# Substitutions in a minibinder against KhpA

The target was the bacterial RNA-binding protein KhpA.

Target sequence: MSHNKHNDDSDLTGLVEYIAKSLVDDPTQVKVRRRDSNNAVILELKVAPQDTGRIIGKGGRVANAIRNLLRVGESDSRSKRVILKIQ

Starting binder: QKKFKFDALAGSNPKDLLKSFQRFLKYMPNADNSDVSKILKEFIKSLKKSEKGRSMKGKAKAKIIDDMTFLFAEIRDKNGEIAGAFALAADKLQ

Backbone model:
Amino acid sequence: MSHNKHNDDSDLTGLVEYIAKSLVDDPTQVKVRRRDSNNAVILELKVAPQDTGRIIGKGGRVANAIRNLLRVGESDSRSKRVILKIQ
Amino acid sequence: QKKFKFDALAGSNPKDLLKSFQRFLKYMPNADNSDVSKILKEFIKSLKKSEKGRSMKGKAKAKIIDDMTFLFAEIRDKNGEIAGAFALAADKLQ
């Protein structure tokens, strides 16, 4: 079932999905879901259990790099934060 | 033979840089190493120039450069590239 389109061409879901699939051993288990709330866009990333360490990286470096890129996607908006949840 | 061009780096707002980064990441798996190195160097050069014109966004752009370079190195290392080559290219940014 497809969701409504919002900012389709610059969808941050696709950015997270592409990066995650490029880093993991099992890209078929990479799932990214977008949930909107009043003040945030929540991107829920799920990967295979053996791949969680790759997405987090040493000292959280990979996850933090992805989060910082997503902060650029927040643009000048004075409202919505983008939150990456790694499950 | 596919060629990637950075056509959106003029203007240099954070959203345009992110779009350029998204497109580059989709291109990178099919590119050879010399093309990737050239594209990364051109992207970094463009970001450095934009940084001088924007004080607050300059800090954000510098962090984006660092994070892009790091993610490229991680993706290339997973696919058999030596992470050190990307680290040397990022070091030249200074």

All structures and outcomes described here were computed rather than measured.

## Binder helices 2 and 5

Trial 1 made Asp67Glu and Glu74Arg in helix 5 of the starting binder, the initial reference. Asp67 had formed a salt bridge with target Arg61, hydrogen-bonded to target Asn68 and packed against target Ala65; Glu74 had grazed target Leu23 and Val62. With both applied, contact was predicted to weaken, and they were dropped. No reliable pose emerged. Glutamate keeps the charge, but its extra length may have misplaced the carboxylate.

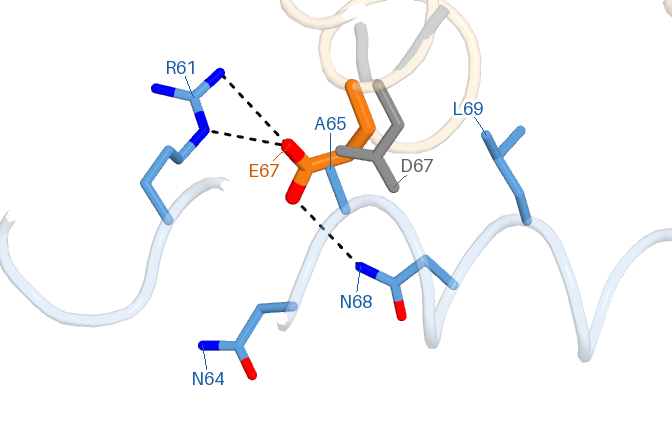
Asp67Glu near target Arg61, Ala65 and Asn68, with the old side chain gray, the new one orange and target residues blue. Each close-up shows one of several predicted models, with close polar atoms joined by dashes; a bond that most other predictions lack is treated as absent in the text.

Trial 2 combined Phe21Asp, Gln22Asp and Leu25Phe in helix 2. Phe21 had packed against target Leu15 and Leu69, Gln22 against target Leu15, and Leu25 against target Tyr18 and Ile19. Gln22 had also hydrogen-bonded to the target's Asp11 backbone. Owing to these substitutions, the modelled complex weakened greatly, and the reference stood. The binder could not be placed with confidence, plausibly because carboxylates are costly to bury against leucines.

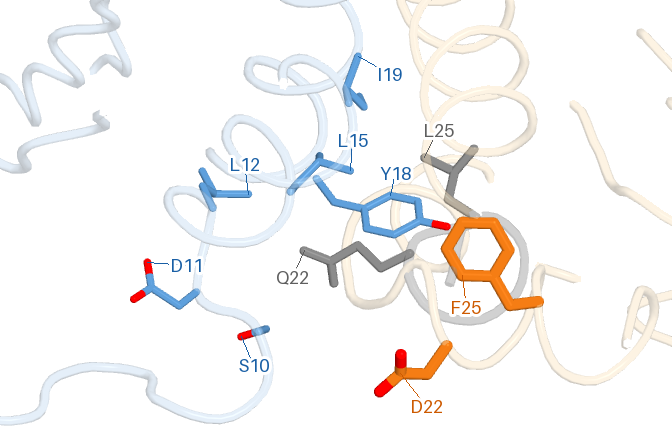
Leu25Phe and Gln22Asp, overlaid on the earlier pose, near target Asp11, Leu15, Tyr18 and Ile19.

Trial 3 introduced Lys26Ile, Asp66Leu and Glu74Phe. Lys26 had rested on target Tyr18, while Asp66 had brushed target Arg61 and Glu74 the target's Leu23 and Val62. Incorporating the three reduced predicted affinity, so none was kept. Without a dependable pose, the cause remained unclear.

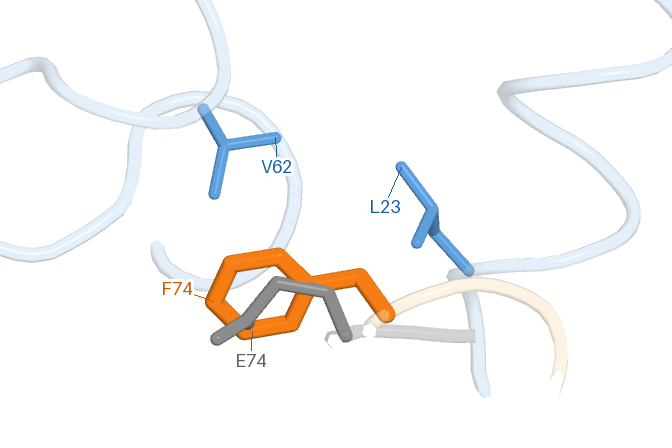
Glu74Phe beside target Leu23 and Val62.

Trial 4 made Lys63Ser, Phe70Met and Lys78Leu. Lys63 had sat near the like-charged target Arg61, Phe70 had packed on target Arg61 and Val62, and the loop residue Lys78 on target Leu23 and Val24. Within the binder, these changes decreased expected affinity and were discarded. The pose was uncertain; losing the ring or the long loop lysine may have outweighed any relief of repulsion.

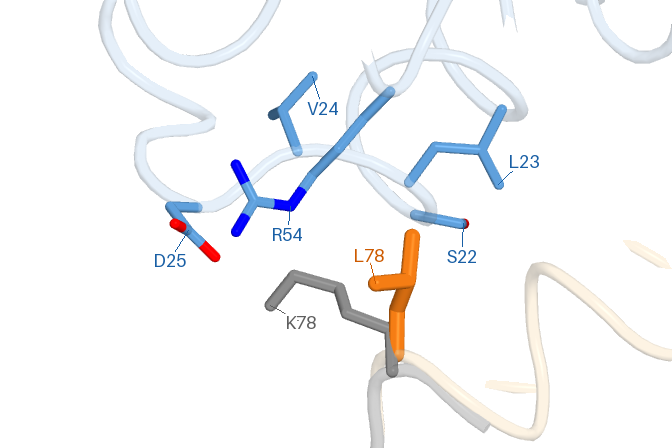
Lys78Leu near target Leu23, Val24 and Asp25.

Trial 5 paired Gln22Asn with Asp67Lys, replacing the residues that had hydrogen-bonded to the target's Asp11 backbone and paired with its Arg61, respectively. When they were applied, predicted contact weakened sharply, and the reference remained. No trustworthy pose was found. Lysine probably turned attraction to the arginine into repulsion, although the shorter amide could also have contributed.

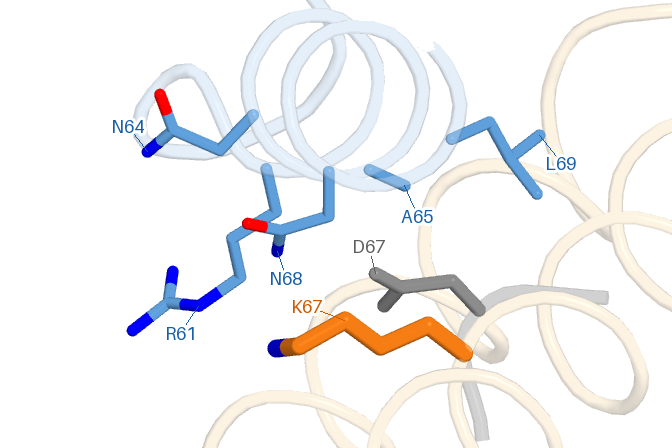
Asp67Lys near target Arg61, Ala65 and Asn68.

## The rim and outlying helices

Trial 6 made Lys52Ala in helix 4 and Ile64Phe in helix 5. Lys52 had lacked a steady contact, whereas Ile64 had packed on target Leu69 and Val72. Owing to this pair, the computed complex strengthened, and the variant became the reference. Phe64 lay against target Asn68 and Val72, and Ala52 just reached that valine. A broad ring may have covered this helical surface better, though the substitutions were not tested separately.

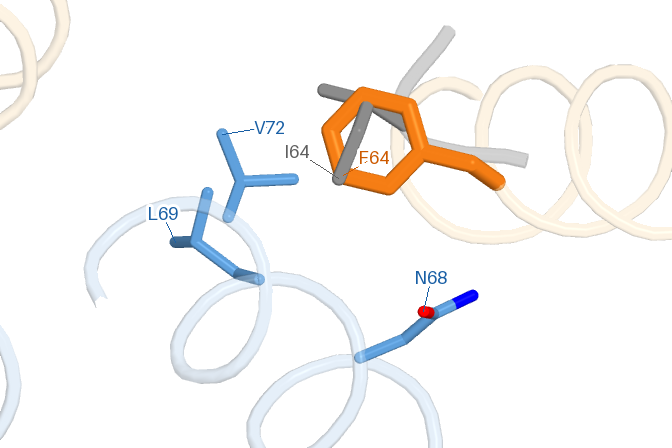
Ile64Phe beside target Asn68, Leu69 and Val72.

Trial 7 placed Asp35Pro and Lys38Tyr in helix 3, where neither original residue had touched the target consistently. Incorporating them lowered expected affinity, and the pair was set aside. The new residues made no steady contacts either, leaving the result unexplained at the interface. Proline, which restricts the backbone and lacks an amide hydrogen, might have disturbed the helix.

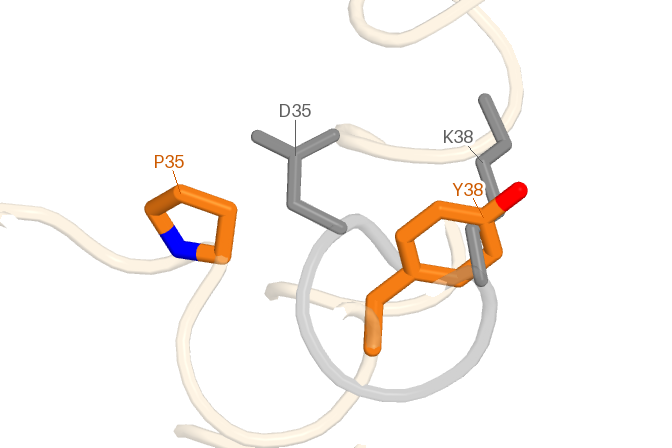
Asp35Pro and Lys38Tyr, with the old binder overlaid on the new pose and no target residue close enough to draw.

Trial 8 combined Leu25Ala, Ser55Lys and Asn79His. Leu25 had packed on target Tyr18, Ser55 had made no lasting contact, and Asn79 had grazed target Ser22. These changes greatly increased the binder's predicted affinity, and all were carried forward. Lys55 hydrogen-bonded to the target's Ser75 backbone, while Ala25 and His79 only brushed the old partners. Binder Leu17 gained packing on target Val72, and binder Ile75 lost it on target Leu23. Lysine's reach, or closer seating allowed by the small alanine, may have helped.

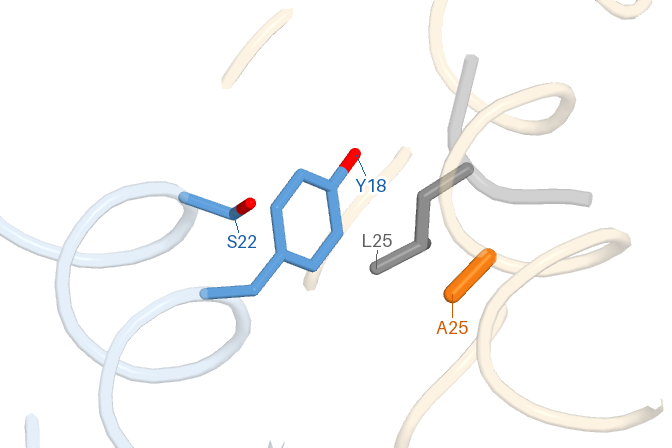
Leu25Ala near target Tyr18 and Ser22.

Trial 9 made Lys38Tyr, Lys63Arg and Glu74Leu. Lys38 had been clear of the target, Lys63 near target Arg61, and Glu74 lightly against target Leu23. With these applied, contact was expected to strengthen, and this variant became the reference. Leu74 packed on target Leu23 and Val62, Arg63 grazed target Asn68, and Tyr38 remained out of contact. Binder Asp66 lost a salt bridge with target Arg61. Leucine plausibly suited the nonpolar patch, whereas the earlier arginine and phenylalanine, also tried alongside other substitutions, may have been too polar or bulky.

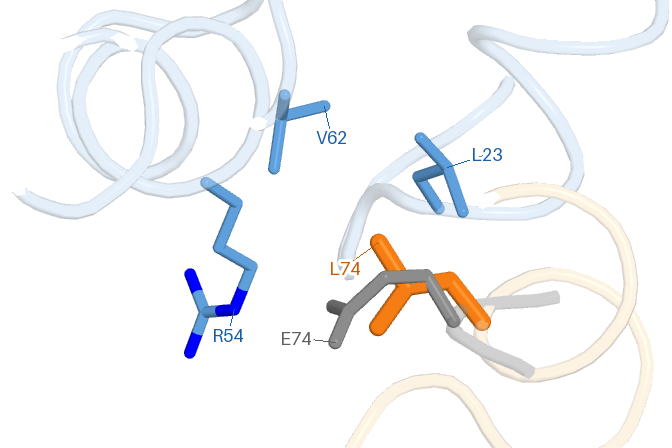
Glu74Leu beside target Leu23 and Val62.

## The middle of helix 5 and its neighbors

Trial 10 combined Asp35Pro, away from the interface, with Met68Leu. The methionine had packed on target Asn68 and Leu69. Owing to the pair, the modelled complex weakened markedly, and both were rejected. No credible pose remained, and either the proline or the branched leucine could have been responsible.

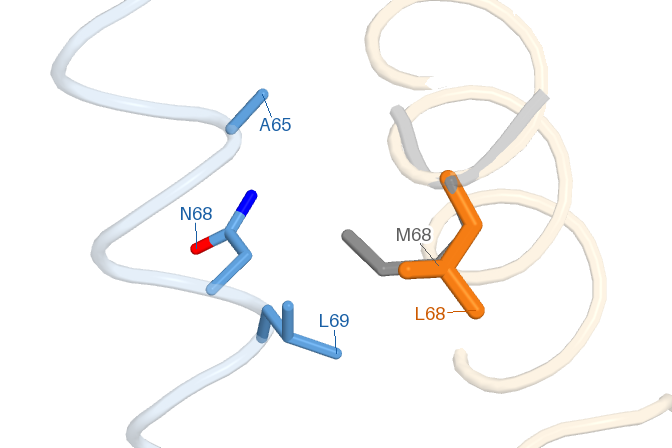
Met68Leu near target Ala65, Asn68 and Leu69.

Trial 11 again exchanged that packed methionine through Met68Leu, now with Ser20Asn at a position without steady contact. Incorporating them greatly reduced predicted affinity, so the reference held. Neither new residue engaged the target, binder Lys26 left target Tyr18, and binder Arg63 approached the like-charged target Arg61. Together, the two trials suggested that methionine's flexible, unbranched chain reached a surface that leucine could not.

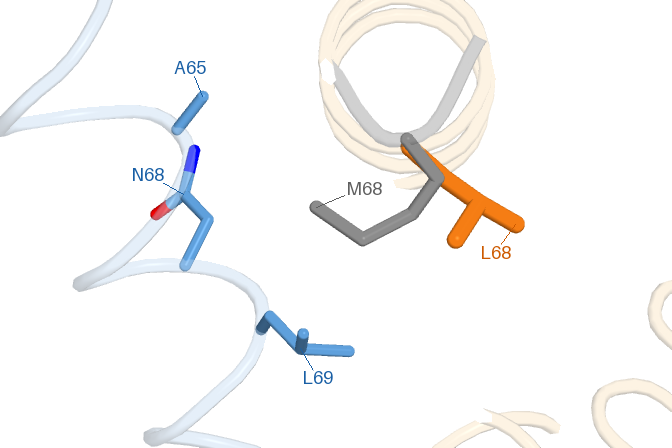
Met68Leu with target Ala65, Asn68 and Leu69.

Trial 12 made Phe70Tyr and Leu74His. Both original residues had packed on target Val62, with Phe70 also on target Arg61 and Leu74 on target Leu23. These changes sharply decreased the binder's computed affinity and were not retained. The pose shifted: Tyr70 kept the same partners and binder Asp66 regained its salt bridge, but His74 only grazed target Leu23. Added polarity probably suited this patch poorly.

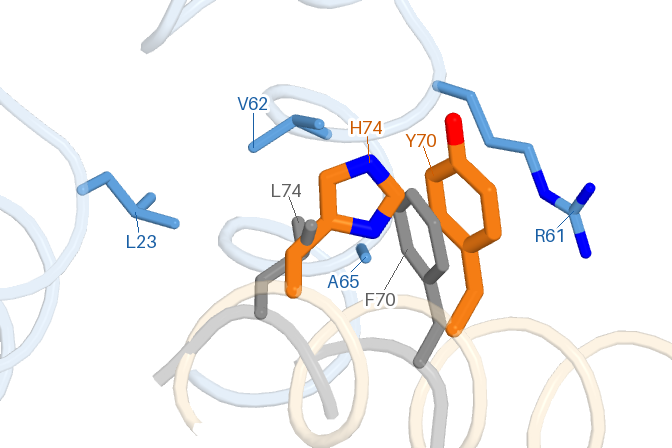
Phe70Tyr and Leu74His near target Leu23, Arg61 and Val62.

Trial 13 introduced Asp35Pro, Leu71Val and Gln94Asn. Of the original residues, only Leu71 had steady contacts, with target Ala65 and Ile66. When the three were applied, predicted contact weakened severely, and the reference was unchanged. The pose was unreliable. Valine is shorter and less favorable in helices than leucine, but the recurring proline was equally suspect.

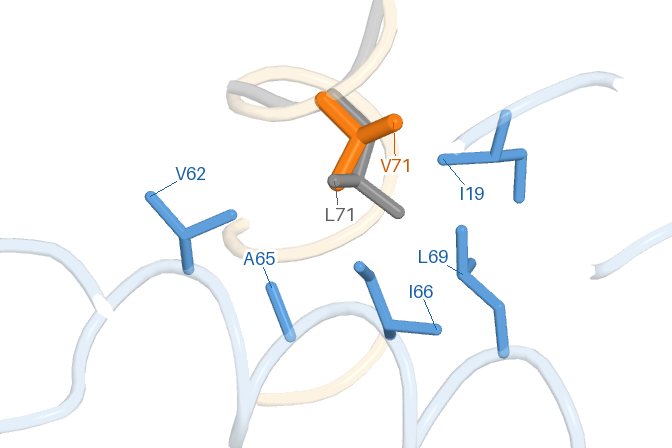
Leu71Val near target Ile19, Ala65, Ile66 and Leu69.

Trial 14 combined Leu17Met, Asp66Arg and Leu71Val. Leu17 had packed on target Val72, Asp66 had brushed target Arg61, and Leu71 had rested on target Ala65 and Ile66. Owing to these substitutions, the computed complex became much weaker, and they were abandoned. Met17 only grazed its partner, Arg66 made no steady contact, and Val71 met target Ile19, Ala65 and Leu69. Binder Asp67 lost its salt bridge, and binder Ala25 its backbone hydrogen bond to target Tyr18. The shorter valine or the added positive charge may have unsettled the fit.

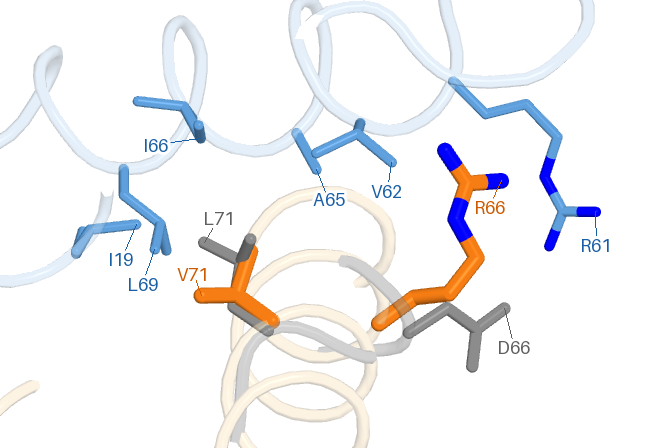
Leu71Val and Asp66Arg near target Ile19, Arg61, Ala65 and Leu69.

Trial 15 made Phe21Tyr and Lys78His. Phe21 had packed on target Leu15, Ile19 and Leu69. Lys78 had lain on target Leu23, hydrogen-bonded to the target's Val24 backbone and formed a salt bridge with its Asp25. Incorporating the pair greatly lowered expected affinity, and neither was kept. Tyr21 no longer reached target Ile19, and His78 retained the hydrogen bond but lost the salt bridge. A hydroxyl among nonpolar residues and a shorter, mostly neutral histidine were both plausible liabilities.

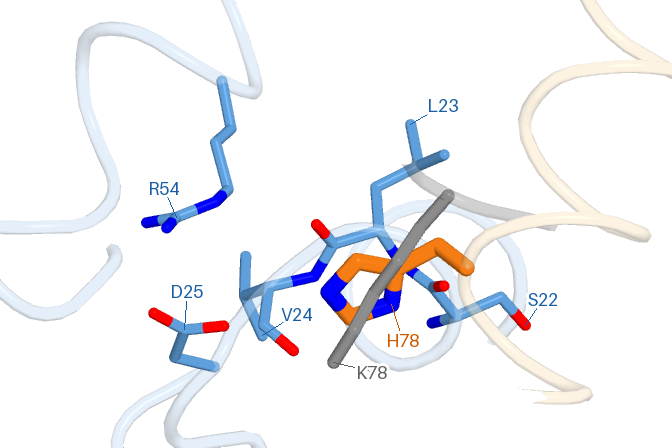
Lys78His near target Ser22, Leu23, Val24 and Asp25.

Trial 16 combined Met56Gln, Phe64His and Leu71Ser. Met56 had grazed target Val72, Phe64 had covered target Asn68 and Val72, and Leu71 had packed on target Ala65 and Ile66. These changes greatly decreased the binder's predicted affinity, and the reference stood. No convincing pose emerged, probably because each substitution put a polar group at a largely nonpolar contact.

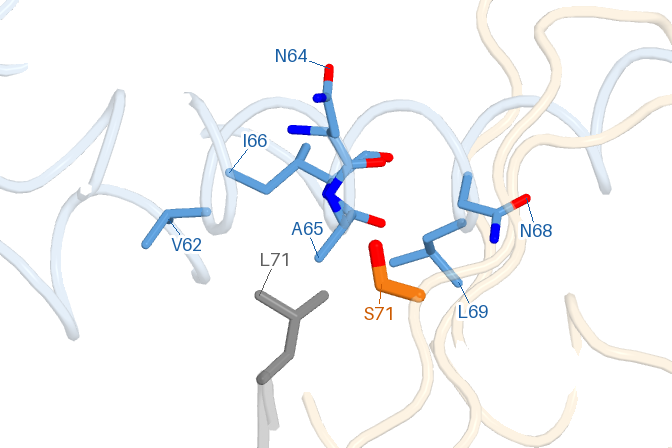
Leu71Ser, overlaid on the earlier pose, near target Ala65, Ile66 and Leu69.

## The whole interface

The best design came from trial 9 and carried Leu25Ala, Lys38Tyr, Lys52Ala, Ser55Lys, Lys63Arg, Ile64Phe, Glu74Leu and Asn79His. It was predicted to bind far better than the start, with a confidently modelled interface.

Final binder: QKKFKFDALAGSNPKDLLKSFQRFAKYMPNADNSDVSYILKEFIKSLKKSEAGRKMKGKAKARFIDDMTFLFALIRDKHGEIAGAFALAADKLQ

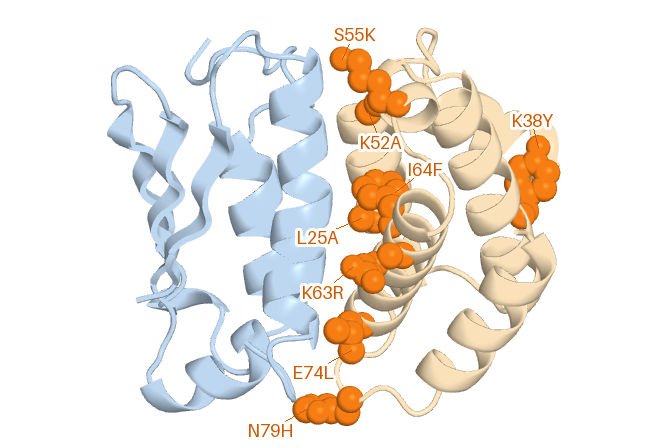
The final complex, with the target pale blue, the binder pale orange and side chains differing from the start as orange spheres.

Because substitutions came in groups, preferences at single positions remained inferences. The predictions favored nonpolar coverage of the target's helices. Binder Phe21 lay on target Leu15, Ile19 and Leu69, while binder Leu17, Leu18, Ala52 and Phe64 gathered around target Val72. Helix 5 supplied a flexible Met68 for target Asn68 and Leu69, a full-length Leu71 for target Ala65 and Ile66, and Phe70 and Leu74 around target Val62. A small residue sufficed at binder position 25.

At the edges, the predictions favored a short acid at binder position 67 facing target Arg61, and a long cation at binder position 78 reaching target Asp25. They disfavored designs with polar groups on the nonpolar face, leucine at binder position 68, smaller residues at 71, positive charge at 66 or 67, or proline at 35.